# Varying a nanobody against a DUF2794 domain-containing protein

A phenylalanine juts from a helix of the target, a DUF2794 domain-containing protein, at a site that also takes in nearby strand and loop residues. This ranked series of nanobody variants explored that surface. Every statement about binding traces back to a prediction, with structures and outcomes alike computed rather than measured.

Target sequence: MDERIGAEPRSQDSSNRVVPFPTAPVVPQVAFDRSELRTLFNLYGRMVSAGEWRDYALDFRRDKAVFSIYRRSSETALFRVEKDPKLARRQGAYSVISAAGIVLKRGHDLARVLAVLEKPLRVV

Starting nanobody: QLQLVESGGGLVQAGGSMRLSCAASRNIELMELGWHRQAPGKQRELVAKILVSGATYADSVKGRFTISRDNTKNTVYLQMNSLKVEDTAVYYCAAFDFLEGQRYWGQGTQVTVSS

Predicted starting complex, target first:
């Protein structure tokens, strides 16, 4: 049975599943807010329905929030979408990064940055 | 702090249909929702999951089961058609709330498919 098909967000390590620990101190983490999650999830829903993407992972880190996209559960991520608040005053907090580690797009507007992932075949 | 309550289970003849419902106690818009099942002596397995409009299914149920959601009613559904004896299991509703980073489970509803 493939555990990665479940309702849980995929993590890079299964031991990193989020479990509330009410007695443990909470380290501040960068997260996507409600509007950003809605934008990400709308794109994800469209791309899964189109057969392009199959799974995802969401990771909150001290310095950035990362949404990773997978074609198959056992592969490395096809893309990562990162929110890094320290870059907000420069080229923008949001970036899309390829599997090879190349920044495909960076900017201040999440929806505009995500548009790079919706590159259909162009027929003229 | 999220309650999930399944309904709609019961006894059904092979080849028949059944619809499961799962009512959530609050807004589900930004949650991944799913159905899992556990047959006697087996591990719990994913049946279907949905994030926004994107649904995925276990191979054993593709083409027969459909997951859907109604955010205005805070409810997720599983339409089960062409039921087989091997679909007999306790079916559990699941939700993952990305704002809280927390998974929630219902108590389960029994589905029994008779030949």
């Amino acid at each position: 049975m493939d555990e990665r098909i479940g309702a849980e967000p995929r993590s890079q390590d299964s031991s990193n599943r989020v479990v509330p620990f009410p007695t443990a101190p909470v380290v501040p983490q960068v997260a996507f807010d409600r509007s950003e999650l809605r934008t990400l999830f709308n794109l994800y829903g469209r791309m899964v329905s189109a057969g392009e993407w199959r799974d995802y992972a969401l990771d909150f880190r001290r310095d950035k929030a990362v949404f990773s996209i997978y074609r198959r559960s056992s592969e490395t991520a096809l893309f990562r979408v990162e929110k890094d608040p320290k870059l907000a005053r420069r080229q923008g907090a949001y970036s899309v990064i390829s599997a090879a580690g190349i920044v495909l797009k960076r900017g201040h507007d999440l929806a505009r940055v995500l548009a790079v992932l919706e590159k259909p075949l162009r027929v003229v | 702090q999220l309650q999930l309550v399944e309904s709609g289970g019961g006894l059904v003849q092979a080849g028949g249909s059944m619809r499961l419902s799962c009512a959530a106690s609050r807004n589900i818009e930004l949650m991944e929702l799913g159905w899992h099942r556990q047959a006697p002596g087996k591990q719990r397995e994913l049946v279907a999951k949905i994030l926004v409009s994107g649904a995925t299914y276990a191979d054993s149920v593709k083409g027969r089961f459909t997951i859907s959601r109604d955010n205005t009613k805070n409810t997720v559904y599983l339409q089960m058609n062409s039921l087989k004896v091997e679909d007999t299991a306790v079916y559990y509703c699941a939700a993952f709330d990305f704002l809280e980073g927390q998974r929630y489970w219902g108590q389960g509803t029994q589905v029994t498919v008779s030949s």

Numbering runs sequentially along each chain, without an antibody scheme. The phenylalanine is target F41, and in the starting model the binder's L51, V52 and F98 gathered around it. Each step mutated the parent sequence, meaning the best design up to that point.

## L30→Q/S53→E

Given L30→Q/S53→E, the nanobody was predicted to bind far worse. In CDR1, L30 had rested against target R34 and R38, while S53 in CDR2 made a backbone hydrogen bond to target S49. The variant could not be placed reliably. Glutamine may suit the arginines' hydrocarbon stems less well than leucine, though either mutation could have been responsible.

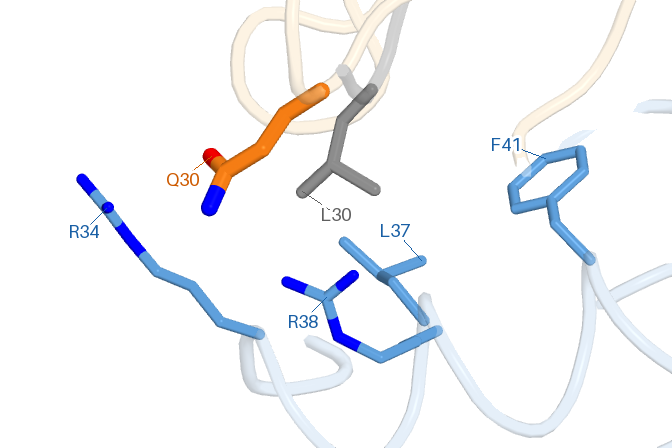
L30→Q beside target R34, L37, R38 and F41, with the old side chain gray, the new one orange and target residues blue. Dashes in these pictures mark polar contacts in a single prediction; a bond that most other predictions lack is treated as absent in the text.

## S53→Q/F98→L

With S53→Q/F98→L, predicted affinity fell. F98 in CDR3 had spanned target F41, Y56 and L58, but the smaller leucine reached only F41. Binder position 53 also traded its bond to target S49 for contact with G45.

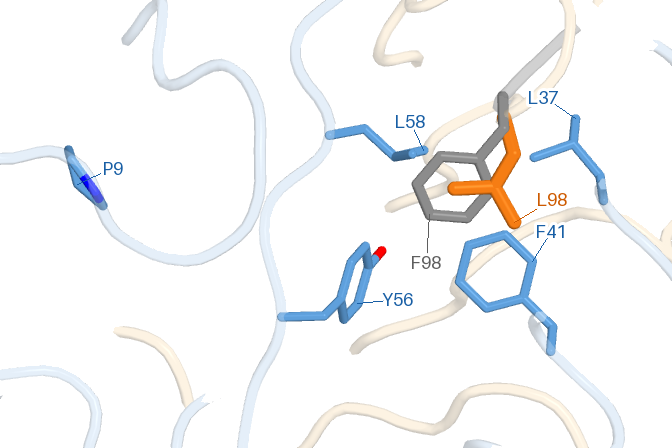
F98→L near target L37, F41, Y56 and L58.

## F96→L/G101→Y

The modelled grip of the F96→L/G101→Y variant tightened. In CDR3, G101 had only grazed target V18, whereas tyrosine lay against target I5 and F60, plausibly burying more nonpolar surface. L96 hardly met the target, but the pose shifted and binder S53 gained a hydrogen bond to the backbone of target G45. Both mutations entered the parent sequence.

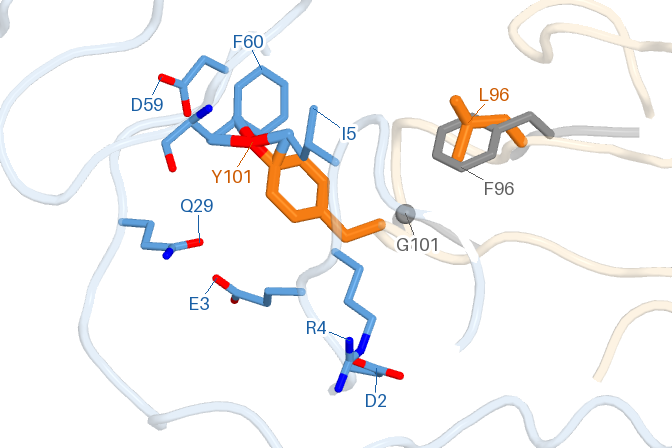
G101→Y and F96→L, with target residues including I5, Q29 and F60.

## L30→E/Y101→G/R103→T

For L30→E/Y101→G/R103→T, computed affinity declined sharply, and no dependable pose emerged. The mutations removed the leucine that had touched target R34, L37, R38 and F41, along with the ring on target I5 and F60. Those losses probably outweighed that of binder R103, which had only skimmed the surface.

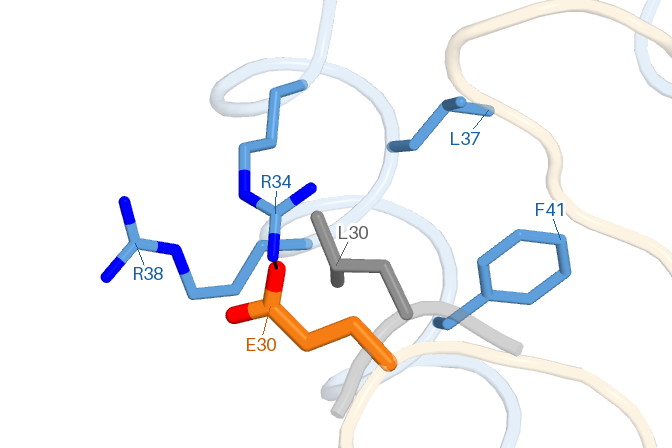
L30→E beside target R34, L37, R38 and F41.

## E32→L/Y104→F

Once given E32→L/Y104→F, the binder was expected to bind much more weakly. E32 in CDR1 had hydrogen-bonded to target Y56, which a leucine side chain cannot do. Binder Y104 had no lasting contact, so the lost bond seemed the likelier cause, although the variant's placement was too uncertain to tell.

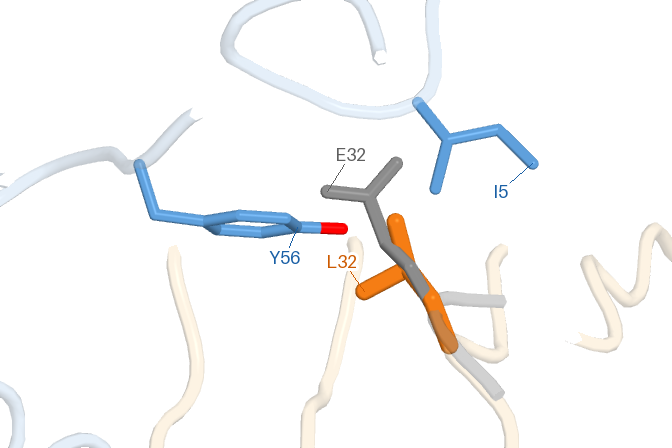
E32→L near target I5 and Y56.

## V52→L/Y101→R

With V52→L/Y101→R, predicted affinity rose. Arginine kept the contact with target F60 and, in place of I5, found F21, a salt bridge to E3 and a hydrogen bond to Q29. Its long stem and charged tip seemed suited to this mixed patch. In CDR2, L52 stayed on target F41 while exchanging G45 for N42. Both mutations were carried forward.

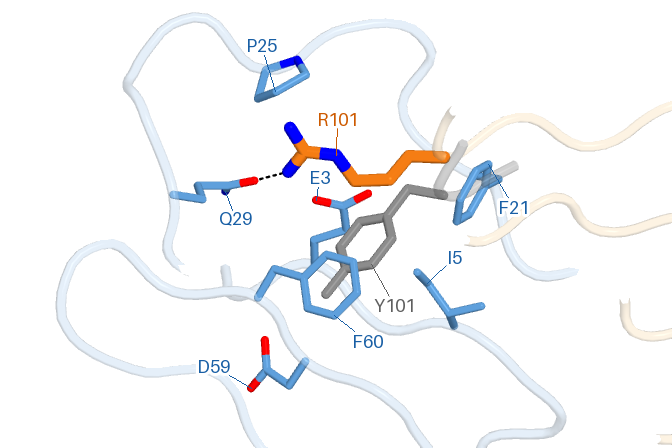
Y101→R among target E3, I5, F21, Q29 and F60.

## E29→A/L51→F

The computed grip of the E29→A/L51→F variant loosened greatly. Alanine erased CDR1's salt bridge to target R38. F51 touched target F41, Y44 and Y56 just as leucine had, but the binder shifted, parting its L30 from target R34 and its S53 from target S49. Lost charge, added bulk or both may have mattered.

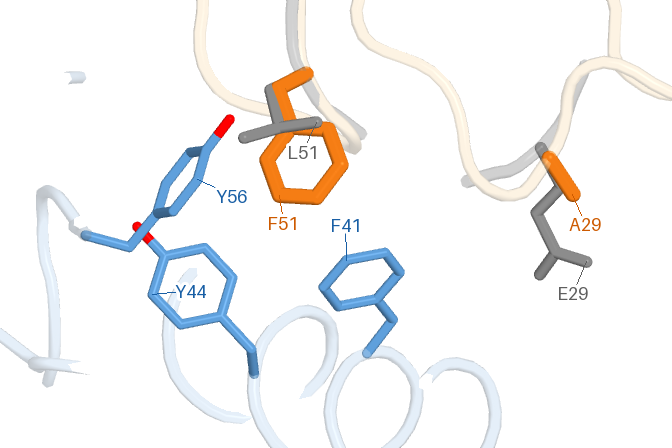
L51→F and E29→A with target F41, Y44 and Y56, the old binder laid onto the new pose.

## L51→F/F98→Y/Q102→L

For L51→F/F98→Y/Q102→L, modelled affinity declined. F51 kept target F41 but left Y44 and Y56 for L37 and L58. Y98 slid off target I5, F41 and Y56 to sit on L58 and F60, while L102 picked up target R4. The larger side chains at 51 and 98 may have disturbed the central fit.

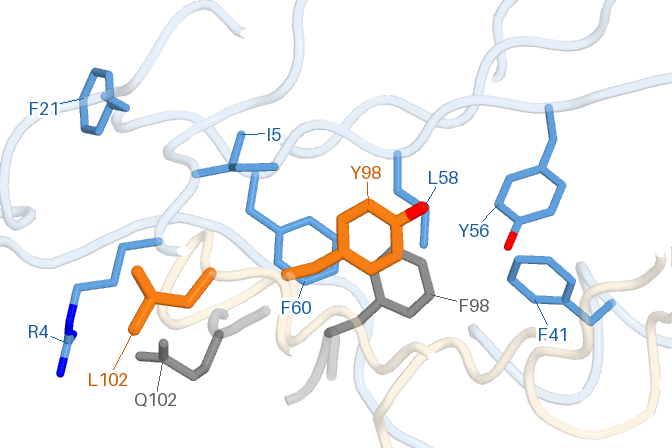
F98→Y and Q102→L with target R4, F41, Y56, L58 and F60.

## F98→R/L99→Q/R103→G

Given F98→R/L99→Q/R103→G, the nanobody was predicted to bind far less well. R98 formed a salt bridge with target D55 and a hydrogen bond to the backbone of Y56, but abandoned I5, F41 and L58. Q99 kept target L37 and lost R34, while binder position 103 remained peripheral. The new polar bonds apparently could not replace the lost packing.

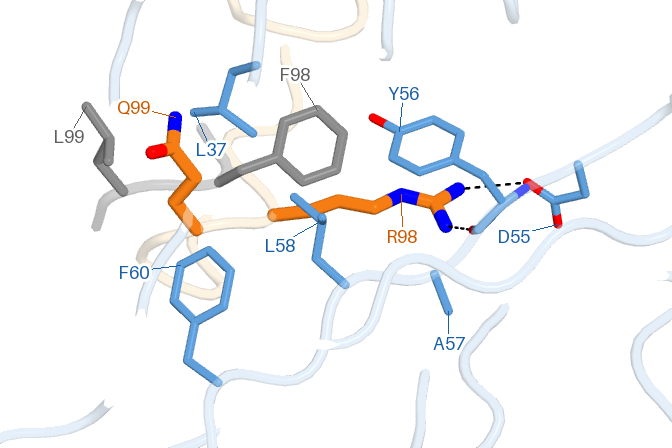
F98→R and L99→Q with target L37, D55, Y56 and L58, the old binder laid onto the new pose.

## L51→E/A58→G

With L51→E/A58→G, predicted affinity stayed about where it was, and the parent sequence was retained. Glutamate still lay against target F41, Y44 and Y56, perhaps using its methylene groups much as leucine used its own carbons. Binder position 58, also in CDR2, had no stable contact before or after.

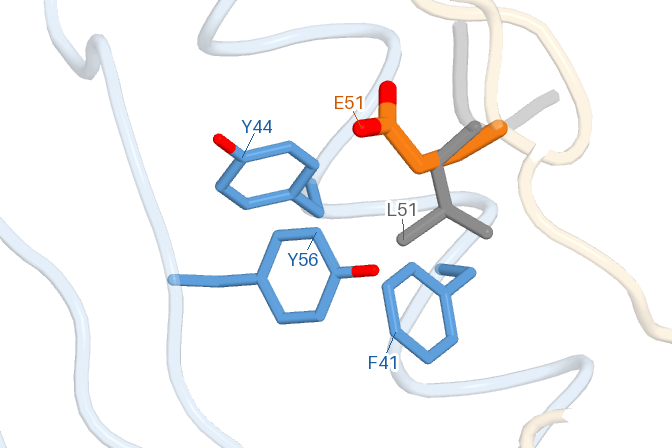
L51→E beside target F41, Y44 and Y56.

## L30→M/F98→L/Q102→S

The modelled grip of the L30→M/F98→L/Q102→S variant loosened markedly. M30 added target L37 to its arginine contacts, and S102 gave up only a faint touch on target F21. Leucine at 98 again held target F41 alone, losing I5, Y56 and L58, which made it the leading suspect.

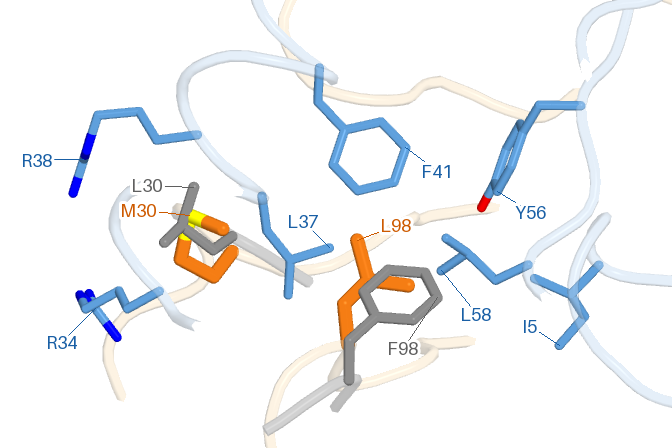
F98→L and L30→M with target R34, L37, R38, F41, Y56 and L58.

## L52→V/T56→N/F98→H

For L52→V/T56→N/F98→H, computed affinity improved. Histidine kept a ring against target F41, Y56 and L58, swapped I5 for L37 and added a hydrogen bond to Y56. In CDR2, where threonine had made only glancing contact, N56 bonded to the backbone of target R54 and leaned on D55. V52 returned to target F41 and G45. Either new bond could have helped, and all three mutations joined the parent sequence.

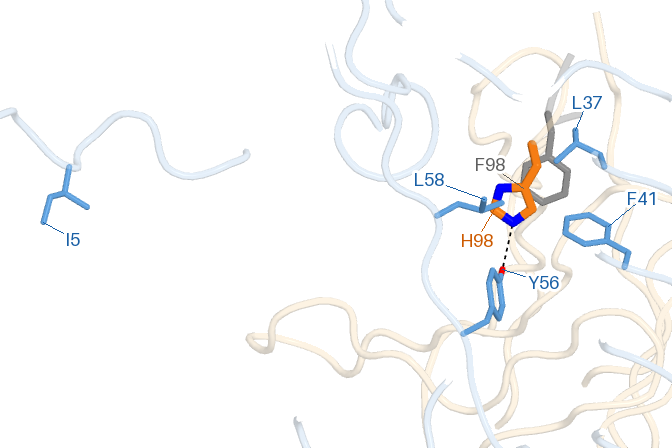
F98→H among target I5, L37, F41, Y56 and L58.

## V52→S/Q102→R

Given V52→S/Q102→R, the binder was expected to bind about as well as before, so neither mutation was kept. S52 stayed against target F41 and bonded to its backbone, possibly offsetting the bond lost between binder S53 and target S49. R102 found no regular partner.

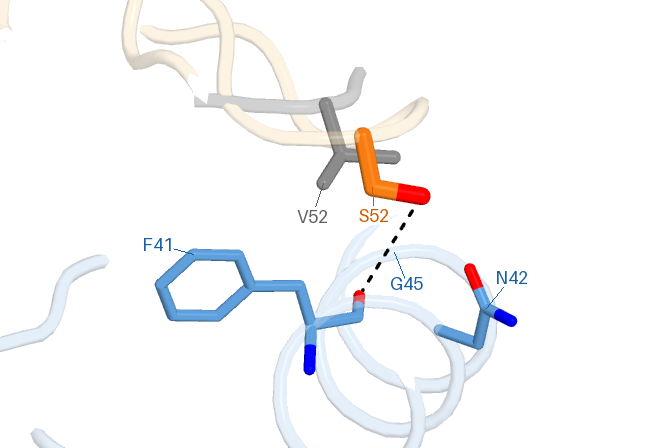
V52→S beside target F41, N42 and G45.

## L96→F/Q102→Y

With L96→F/Q102→Y, predicted affinity fell steeply. Neither position had a steady target contact before or after, so direct contacts did not explain the result. Binder H98 lost target L37 and binder R101 lost target A31, suggesting that the added bulk might have repositioned CDR3.

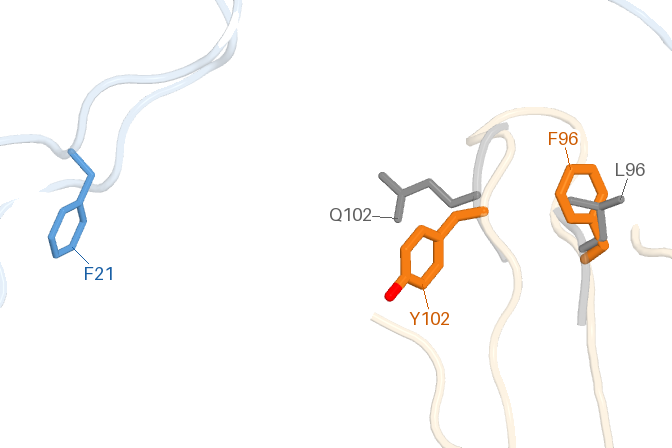
Q102→Y and L96→F with target F21.

## L30→G/N56→Q

The computed grip of the L30→G/N56→Q variant loosened severely, leaving no trustworthy pose. Glycine removed the side chain that had covered target L37, R38 and F41. The longer glutamine may also have spoiled the bond to the backbone of target R54.

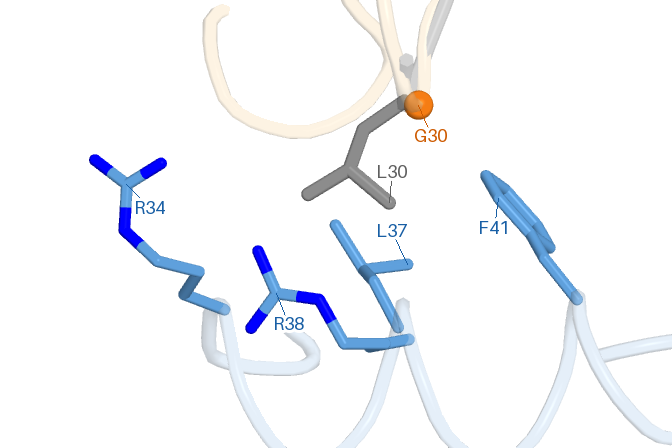
L30→G with target R34, L37, R38 and F41, the variant laid onto the earlier design's pose.

## L30→I/L99→Y

For L30→I/L99→Y, modelled affinity declined. I30 kept target R38 and F41, and Y99 kept target D33 and R34, but both let go of target L37. New salt bridges, from binder E100 to target R34 and binder R103 to target E3, apparently did not compensate.

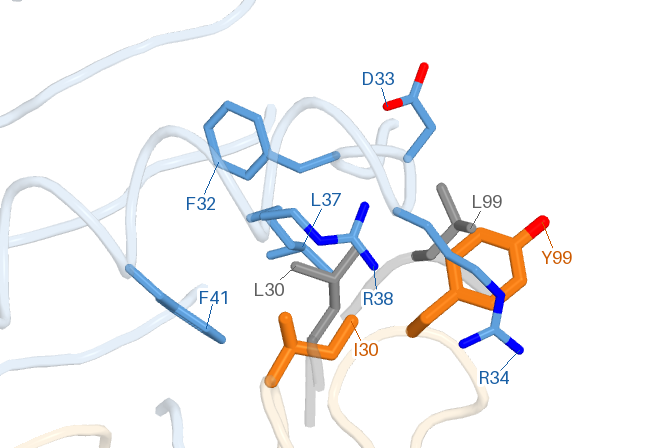
L99→Y and L30→I with target D33, R34, L37, R38 and F41.

## The resulting design

The best design was the one formed at the L52→V/T56→N/F98→H step. It differed from the start by T56→N/F96→L/F98→H/G101→R and was predicted to bind far better, with a confidently modelled interface.

Final nanobody: QLQLVESGGGLVQAGGSMRLSCAASRNIELMELGWHRQAPGKQRELVAKILVSGANYADSVKGRFTISRDNTKNTVYLQMNSLKVEDTAVYYCAALDHLERQRYWGQGTQVTVSS

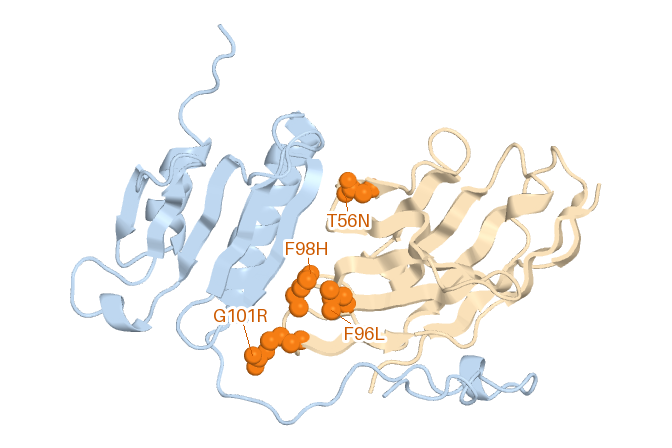
The whole final complex, with the target pale blue, the binder pale orange and side chains that differ from the start as orange spheres.

## What this target wants from a binder

Mutations always came in groups, so preferences at single positions remain inferences. At the centre, the predictions favored a compact ring at binder position 98 covering target F41, Y56 and L58, with histidine also supplying a hydrogen bond. They favored leucines at 30 and 99 around target L37, and leucine at 96, away from the main contacts. Binder positions 51 and 52 packed around target F41 as leucine and valine, yet appeared to tolerate glutamate and serine respectively.

Around that core, the favored design paired binder E29 with target R38, E32 with target Y56, K49 with target D55, S53 with target G45 and S49, and N56 with the backbone of target R54. Its R101 both lay on target F60 and bonded to target Q29.

The predictions argued against replacing binder L30, removing the acids at 29 or 32, putting phenylalanine at 51 or 96, and using leucine, tyrosine or arginine at 98. Variants that gained salt bridges while giving up packing on target L37 or F41 were still predicted to bind worse.